# Fitting a nanobody to a hydrophobic patch with acidic edges

A hydrophobic patch bordered by acidic residues poses a double problem. A binder has to cover the exposed carbon without stranding nearby carboxylates, which are costly to remove from water unless they gain a partner. The target here, a carrier domain-containing protein from Chloroflexota, presented such a surface, built mostly from helices.

Target sequence: MTEIENKIRKFLSENFILSEQADQLSPSDSFLEKGIIDSTGILELVFFVEDQFNVQIDTAEVLPENFDSIQNLSAYIRRKQGAG

Starting nanobody: QVQLVESGGGLVQPGGSLRLSCAASGSISKLNVRGWYRQAPGKQRELVAHILGVAFIDYADSVKGRFTISRDNAKNTVYLQMNSLKPEDTAVYYCNEIQLPRPPSGPSGPPKYTSWGQGTQVTVSS

The two are predicted to dock like this:
């Protein structure tokens, strides 16, 4: 489990779900489909990512393929860090 | 600093349809949640729908399958298409915009606020 994934699971457990539930999420589980995060929660997640990983998120990139699972979000963060 | 104006409310028979519009003007944030809430007499204001971007949409269970939220970013306008209307949908409908604060890692600017329109009445009655 990577440092990026660990930080994401910690954020989820601090804001949305129990620590046990956060630890049990599959990296491919959908945040919206599982009812873990709603649309305002996705906005909080965007701000968390910008602050925690020191990246700038283009609003056009706030899409499910980037933000709707641990796996998608981790891959997105790595791309933003590698780009800059 | 954002101003929101609802329109499209009115009187409709059960089973009918209405389309609400919410035009935004002023200083509009780059990333925000737009939504619709409703308040019936003697009740608390309740969520109807939220939208972030075009893909992150939430509905209240009572309206799923009947109502559709959408947005036109070129017009800074959010819509609520209401179909199969029932008397229990009677309420004043408010649109809003939610900006959330950045996580605390230092000064991030002003606190989050929610902006509201003045509301539009929807009445479903025979």
């Amino acid at each position: 489990m990577t440092e990026i994934e660990n930080k994401i699971r910690k954020f989820l457990s601090e804001n949305f779900i129990l620590s046990e539930q956060a630890d049990q999420l599959s990296p491919s589980d959908s945040f919206l489909e599982k009812g873990i995060i709603d649309s305002t929660g996705i906005l909080e997640l965007v701000f968390f990512v910008e602050d925690q990983f020191n990246v700038q998120i283009d609003t056009a990139e706030v899409l499910p393929e980037n933000f709707d699972s641990i796996q998608n979000l981790s891959a997105y963060i790595r791309r933003k860090q590698g780009a800059g | 600093q954002v101003q929101l104006v609802e329109s499209g409310g009115g009187l409709v028979q059960p089973g009918g349809s209405l389309r609400l519009s919410c035009a935004a003007s002023g200083s509009i944030s780059k990333l925000n949640v737009r939504g619709w809430y409703r308040q019936a007499p003697g009740k608390q204001r309740e969520l109807v729908a939220h939208i972030l971007g075009v893909a992150f949409i939430d509905y209240a269970d009572s309206v799923k399958g009947r109502f559709t939220i959408s947005r036109d970013n070129a017009k800074n306008t959010v819509y609520l298409q209401m179909n199969s209307l029932k008397p229990e949908d009677t309420a004043v409908y408010y649109c809003n915009e939610i900006q959330l604060p950045r996580p605390p890692s230092g000064p991030s600017g002003p606190p989050k606020y929610t902006s509201w329109g003045q509301g539009t009445q929807v009445t479903v009655s025979s």

Every structure and binding outcome described here came from computation rather than experiment. Residues are numbered sequentially along each chain, not by an antibody scheme, and all edits were to the binder.

In the starting model, all three binding loops reached the target. In CDR1, L31 and V33 flanked target L43. In CDR2, F56 lay among target L32, I42, V62, L63, P64 and F67, while D58 hydrogen-bonded to target S39. In CDR3, L100 and P103 covered target F47, and R102 paired with target E50. A script chose the edits, and each trial was built on and compared with the parent sequence, meaning the best design so far.

## Trial 1: G53T+R102F

The G53T+R102F form of the binder was predicted to grip the target more tightly. T53 in CDR2 grazed target V62, where glycine had made no lasting contact. F102 gave up arginine's salt bridge to target E50 for a light touch on target F47, and binder D58 settled against target S39. These modest contacts did not clearly explain the gain. Both edits entered the parent sequence.

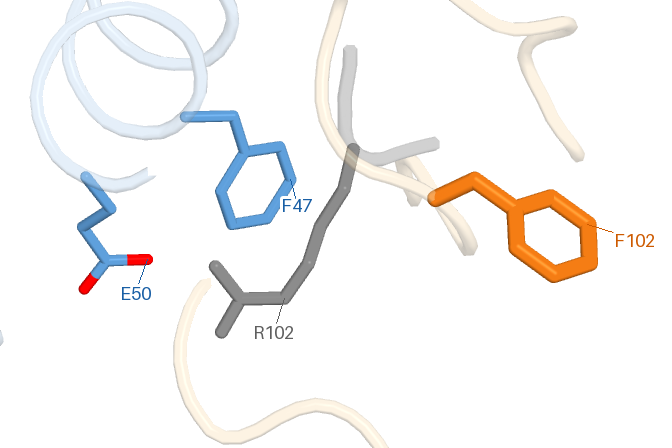
R102F near target F47 and E50, with the old side chain gray, the new one orange and target residues blue. These views use one predicted model apiece and draw its polar contacts as dashes; the description keeps to bonds found in a majority of the models.

## Trial 2: H50T+A55M+F56W+P107F

H50T+A55M+F56W+P107F likely disfavored complex formation, according to the model. W56 kept most of phenylalanine's neighbors, reached target F67 and D68, and hydrogen-bonded to target S39 and V62. M55 stayed on target P64 and F107 found target F11, but binder T50 and V33 lost touch with target T40. The larger ring may have shifted the fit, although it was not tested alone. The parent sequence stood.

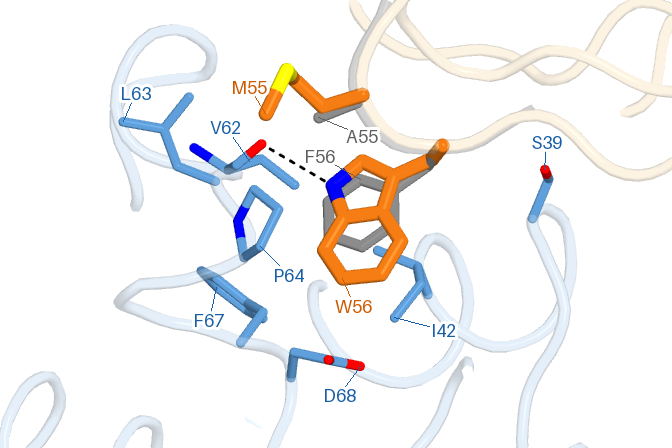
F56W and A55M with target S39, I42, V62, P64, F67 and D68.

## Trial 3: N32T+V54P+P110I+K112R

The short version for N32T+V54P+P110I+K112R: better predicted binding. In CDR3, I110 lay against target F11 and E44, where proline had no stable partner, and R112 preserved lysine's salt bridge to that glutamate. T32 still only brushed target L43 and P54 remained off the interface, while binder T53 closed onto target V62. Extra hydrophobic burial by isoleucine was a plausible contributor, but the credit belonged to the group. All four edits joined the parent sequence.

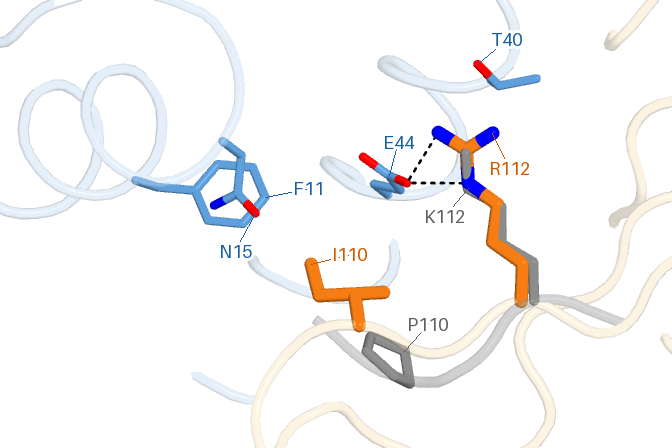
K112R and P110I with target F11, N15, T40 and E44.

## Trial 4: K30F+F56V

The K30F+F56V form was predicted to grip the target far less tightly, and no reliable bound structure emerged. In the parent sequence, K30 had paired with target E50 and hydrogen-bonded to the backbone of target I57, which a phenylalanine side chain cannot do. Valine was probably too small to replace F56 between target I42 and P64. Either loss could have mattered, and neither edit was kept.

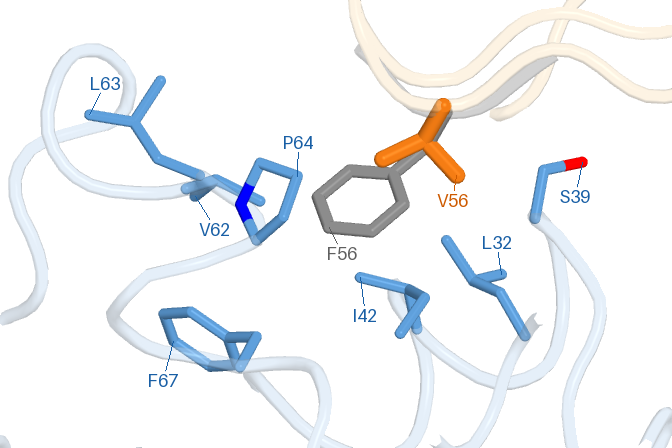
F56V laid onto the parent's pose, among target L32, I42, V62, L63 and P64.

## Trial 5: L52F+I98F+L100M+R112L

L52F+I98F+L100M+R112L was computed to strongly disfavor complex formation. F52 extended its reach to target V46 and V62, and F98 pressed on target T40. However, M100 retained only target F47, binder L31 lost target L43, and L112 met target E44 without a salt bridge. Covering an acid while removing its countercharge may have outweighed the added packing. The edits were dropped.

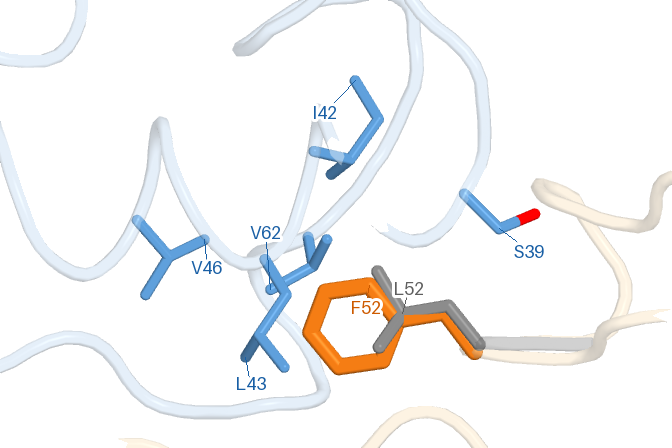
L52F with target S39, I42, L43, V46 and V62.

## Trial 6: F56Q+S105E

The short version for F56Q+S105E: much worse predicted binding. The model could not place this variant with confidence, and it was discarded. Binder S105 had made no lasting contact, so suspicion fell mainly on position 56, where a polar amide replaced a ring surrounded by hydrophobic target residues. Adding glutamate against an acidic target could also have contributed.

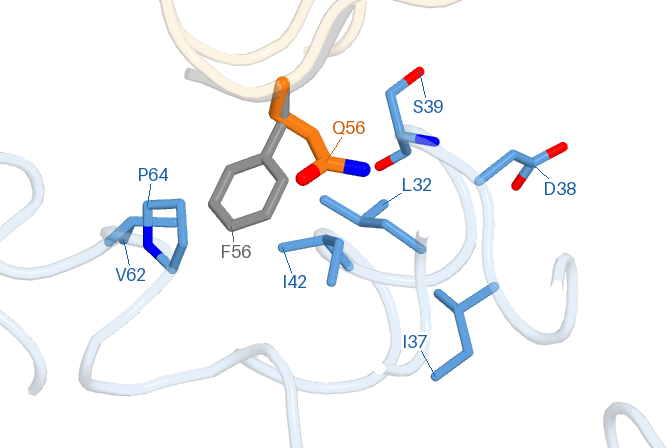
F56Q superimposed on the parent's pose, near target L32, S39, I42, V62 and P64.

## Trial 7: D58K+P104K

The D58K+P104K form was expected to hold the target much less tightly. Binder D58 had sat beside target D38, a like charge, and lysine turned that encounter into a salt bridge. Yet it surrendered aspartate's hydrogen bonds to the side chain and backbone of target S39, which now bonded to binder H50. K104 also lost proline's contact with target F47. The original hydrogen bonds and packing were apparently worth more than the new charge pair, and the parent sequence stayed.

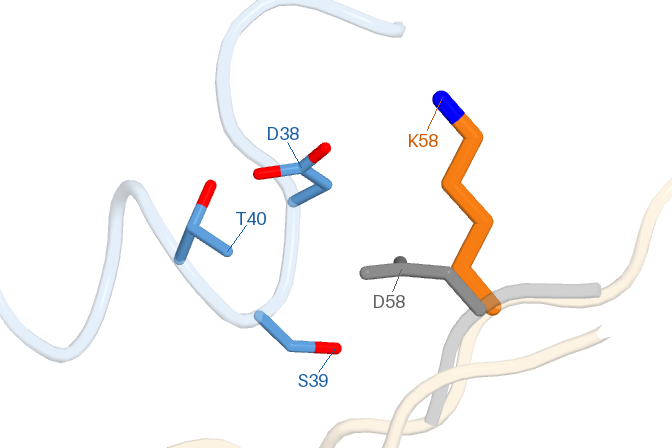
D58K with target D38, S39 and T40.

## Trial 8: L31V+D58T+F102N+S105G

L31V+D58T+F102N+S105G was predicted to disfavor complex formation by a wide margin. The shorter V31 no longer reached target V46. T58 bonded to the backbone of target S39 but not its side chain, N102 left target F47, and G105, like serine, had no steady partner. Several small losses may have accumulated, despite new packing of binder H50 on target T40 and binder F56 on target F67. Nothing was carried forward.

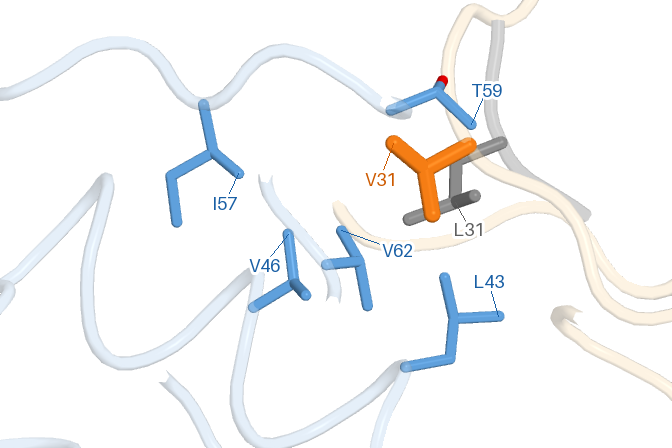
L31V with target L43, V46, T59 and V62.

## Trial 9: V33W+R112K

The short version for V33W+R112K: far worse modelled binding, with no dependable arrangement of the complex. V33 had fitted against target T40 and L43, where tryptophan probably lacked room. Lysine at binder position 112 had paired with target E44 in earlier designs, making it the less likely cause. Both edits were set aside.

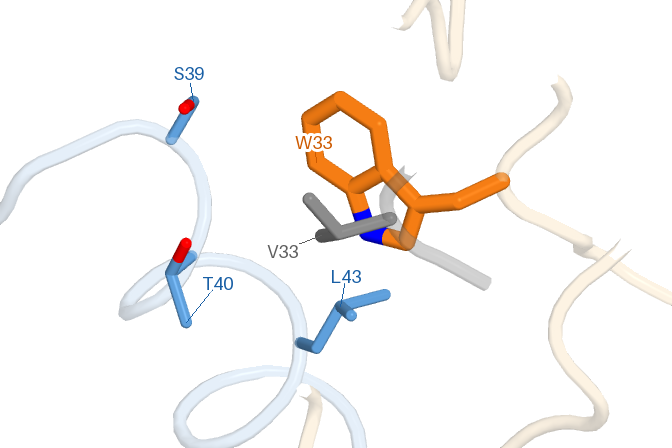
V33W with target S39, T40 and L43.

## Trial 10: K30M+L31V+D58N+P104W

The K30M+L31V+D58N+P104W form was predicted to grip far more loosely. Its placement was too uncertain to read new contacts. The edits removed the charge facing target E50, shortened the side chain on target V46, neutralized the acceptor for target S39 and added bulk beside target F47. Their effects could not be separated, and the parent sequence remained.

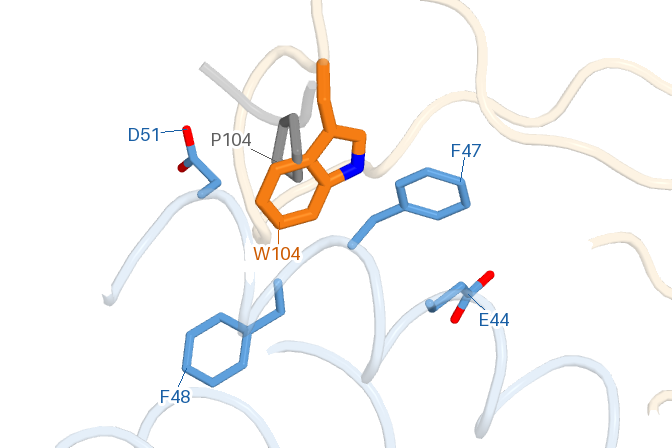
P104W with target E44, F47, F48 and D51.

## Trial 11: T53R+D58S+F102M+R112Y

T53R+D58S+F102M+R112Y was expected to weigh heavily against complex formation. No trustworthy structure resulted, so only the old contacts offered clues. Binder D58 had bonded to target S39, R112 had paired with target E44, and T53 had rested on hydrophobic target V62. Disturbing both polar attachments while adding a long, charged side chain was plausibly too much. The edits were not retained.

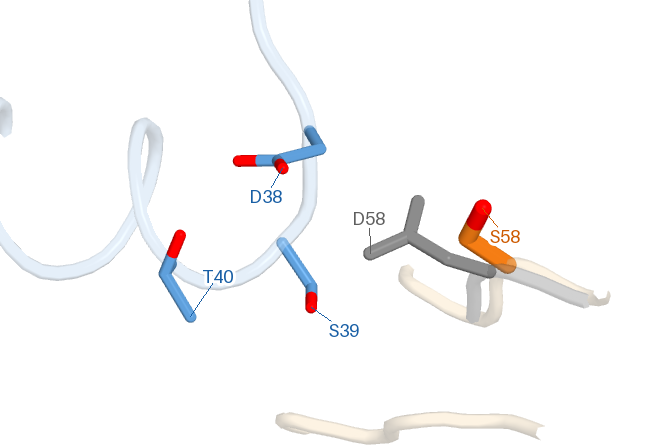
D58S laid onto the parent's pose, beside target D38, S39 and T40.

## Trial 12: S105D+T114V

The short version for S105D+T114V: worse predicted binding. Neither CDR3 position held a steady contact before or after. Elsewhere, binder T53 slipped from target V62 and binder H50 gained packing on target T40. The contacts offered no clear explanation, and the parent sequence was unchanged.

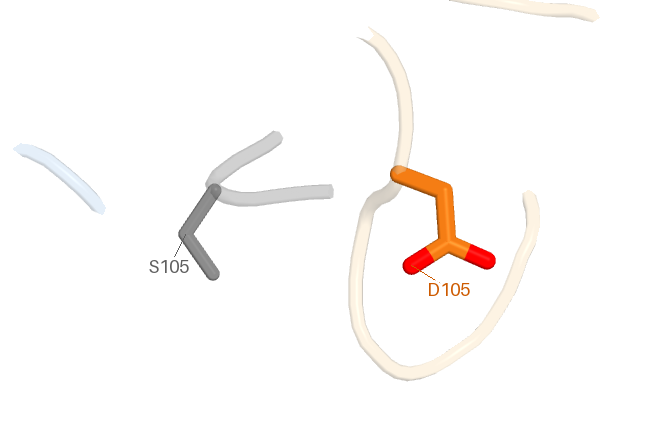
S105D with the old binder laid onto the new pose and no target residue close enough to draw.

## Trial 13: P54V+D58S+F102R+S105G

The P54V+D58S+F102R+S105G form was computed to grip the target much less tightly. S58 merely skimmed target D38 and S39, without aspartate's hydrogen bonds, and binder T53 lost its packing on target V62. V54 and G105 stayed clear of the target. R102 recovered the starting salt bridge to target E50, but this apparently could not compensate. The variant was dropped.

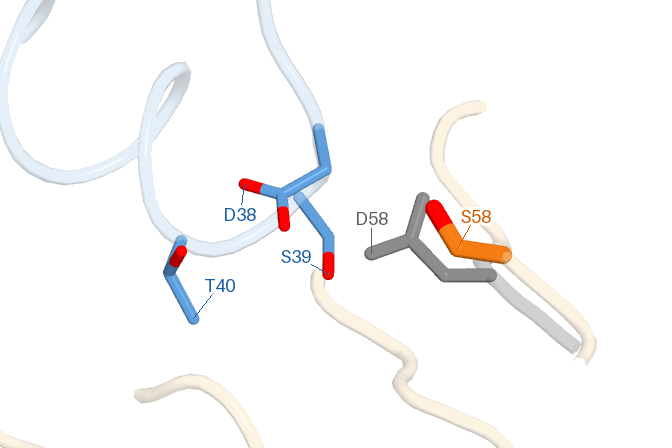
D58S with target D38, S39 and T40.

## Trial 14: L31P+P103K

L31P+P103K likely disfavored complex formation in the model. P31 touched target T59 and V62 but abandoned target L43 and V46. K103 traded a faint contact with target D51 for a hydrogen bond to target N54, and binder I110 reached target F47. Losing leucine's cover of the helix probably cost more than these additions returned, and neither edit was kept.

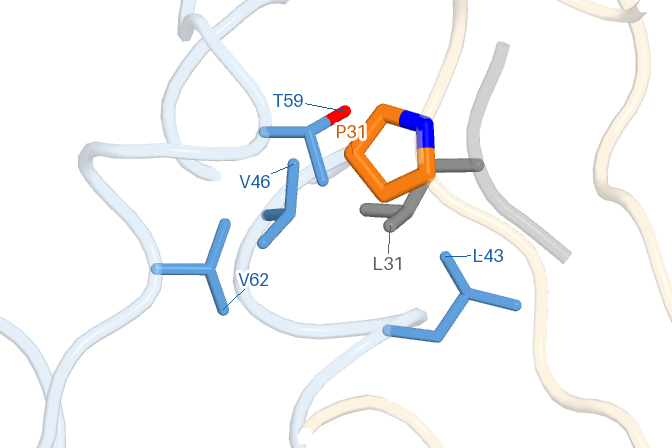
L31P with target L43, V46, T59 and V62.

## Trial 15: L100G+F102P+S105D+P111G

The short version for L100G+F102P+S105D+P111G: likely no real change in predicted binding. L100 had lain across target L43, E44 and F47, whereas glycine only grazed that surface. P102 made no lasting contact, nor did D105 or G111. Binder P101 moved onto target F47, perhaps offsetting the losses and suggesting that this stretch of CDR3 could fit in more than one way. With no gain, the parent sequence stood.

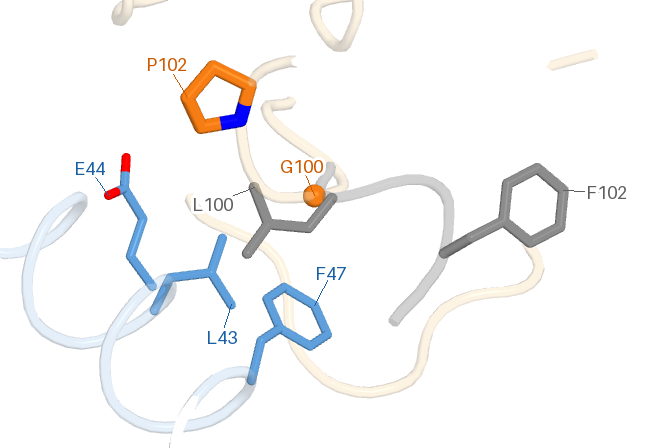
L100G and F102P with target L43, E44 and F47.

## Trial 16: H50K+F56Y+I98D+R112K

The H50K+F56Y+I98D+R112K form was predicted to hold the target less tightly. K50 gained a salt bridge to target D38 and a hydrogen bond to target T40, Y56 kept the ring's neighbors, and K112 still paired with target E44. However, binder V33 and T53 lost their packing on target T40 and V62, respectively. D98 also brought a charge near hydrophobic target L43, possibly at a cost in desolvation. The edits were discarded.

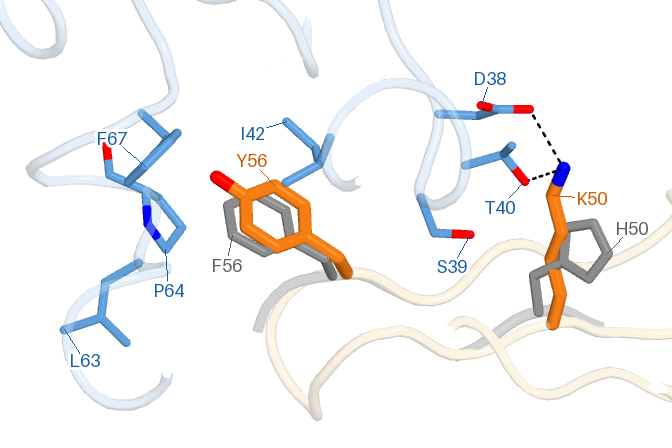
F56Y and H50K with target D38, S39, T40, I42 and P64.

## Trial 17: L31Y+S105G

L31Y+S105G was expected to disfavor complex formation. Y31 reached target F47 and I57, hydrogen-bonding to the latter's backbone, but let go of target L43. G105 remained off the interface. Leucine's shape may have suited this spot better, although glycine could also have loosened CDR3. The parent sequence was retained.

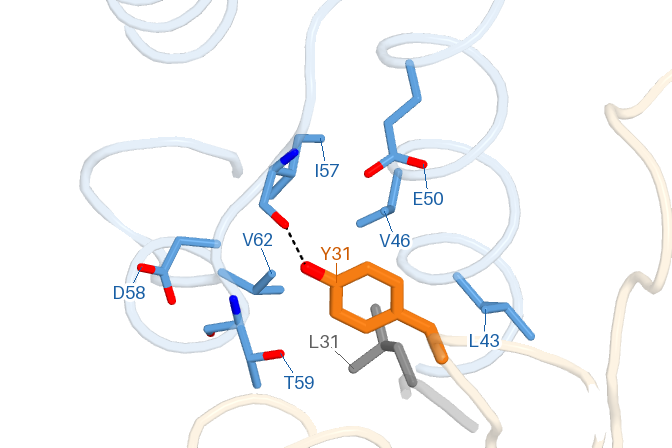
L31Y with target L43, V46, F47, I57 and T59.

## Trial 18: F56Y+R112N

The short version for F56Y+R112N: worse computed binding. Y56 had the same target neighbors as phenylalanine, while the short, neutral N112 scarcely reached target E44. The missing salt bridge was the visible explanation, though a penalty for burying tyrosine's hydroxyl could not be excluded. Neither edit was adopted.

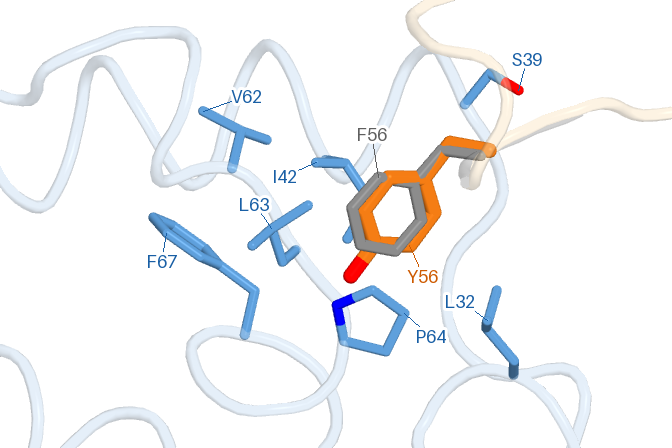
F56Y with target L32, I42, V62, L63 and P64.

## What the predictions favored

The best design was the one from trial 3, carrying N32T+G53T+V54P+R102F+P110I+K112R. It was predicted to bind far better than the starting nanobody, with moderate confidence in its modelled interface.

Final sequence: QVQLVESGGGLVQPGGSLRLSCAASGSISKLTVRGWYRQAPGKQRELVAHILTPAFIDYADSVKGRFTISRDNAKNTVYLQMNSLKPEDTAVYYCNEIQLPFPPSGPSGIPRYTSWGQGTQVTVSS

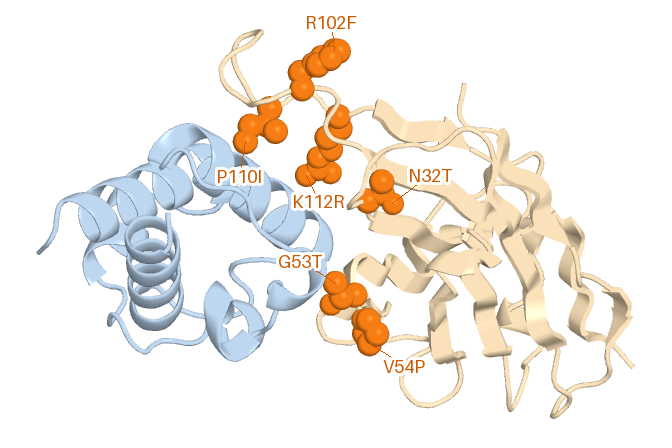
The final complex, with the target pale blue, the binder pale orange and side chains that differ from the start as orange spheres.

The predictions favored hydrophobic side chains of well-matched size: binder F56 among target L32, I42, V62, L63 and P64, binder L31 across target L43 and V46, and a small binder V33 against target T40 and L43. Both gains came with added contact around this center, from binder T53 on target V62 and then binder I110 on target F11, although no edit was tested alone.

At the edges, they favored binder D58 hydrogen-bonding to target S39 despite the neighboring acid, a positive side chain at binder 112 for target E44 and, less certainly, binder K30 for target E50. Binder positions 100 and 102 appeared more forgiving.

The changes to avoid, as far as combined edits could show, were a small or polar non-aromatic residue at binder 56, bulk at 33, replacement of L31 or D58, and loss of the charge at 112. Variants with larger rings at binder 31, 52 or 56 also fared worse, so the predictions favored extending the packing only where the existing fit and polar partnerships survived.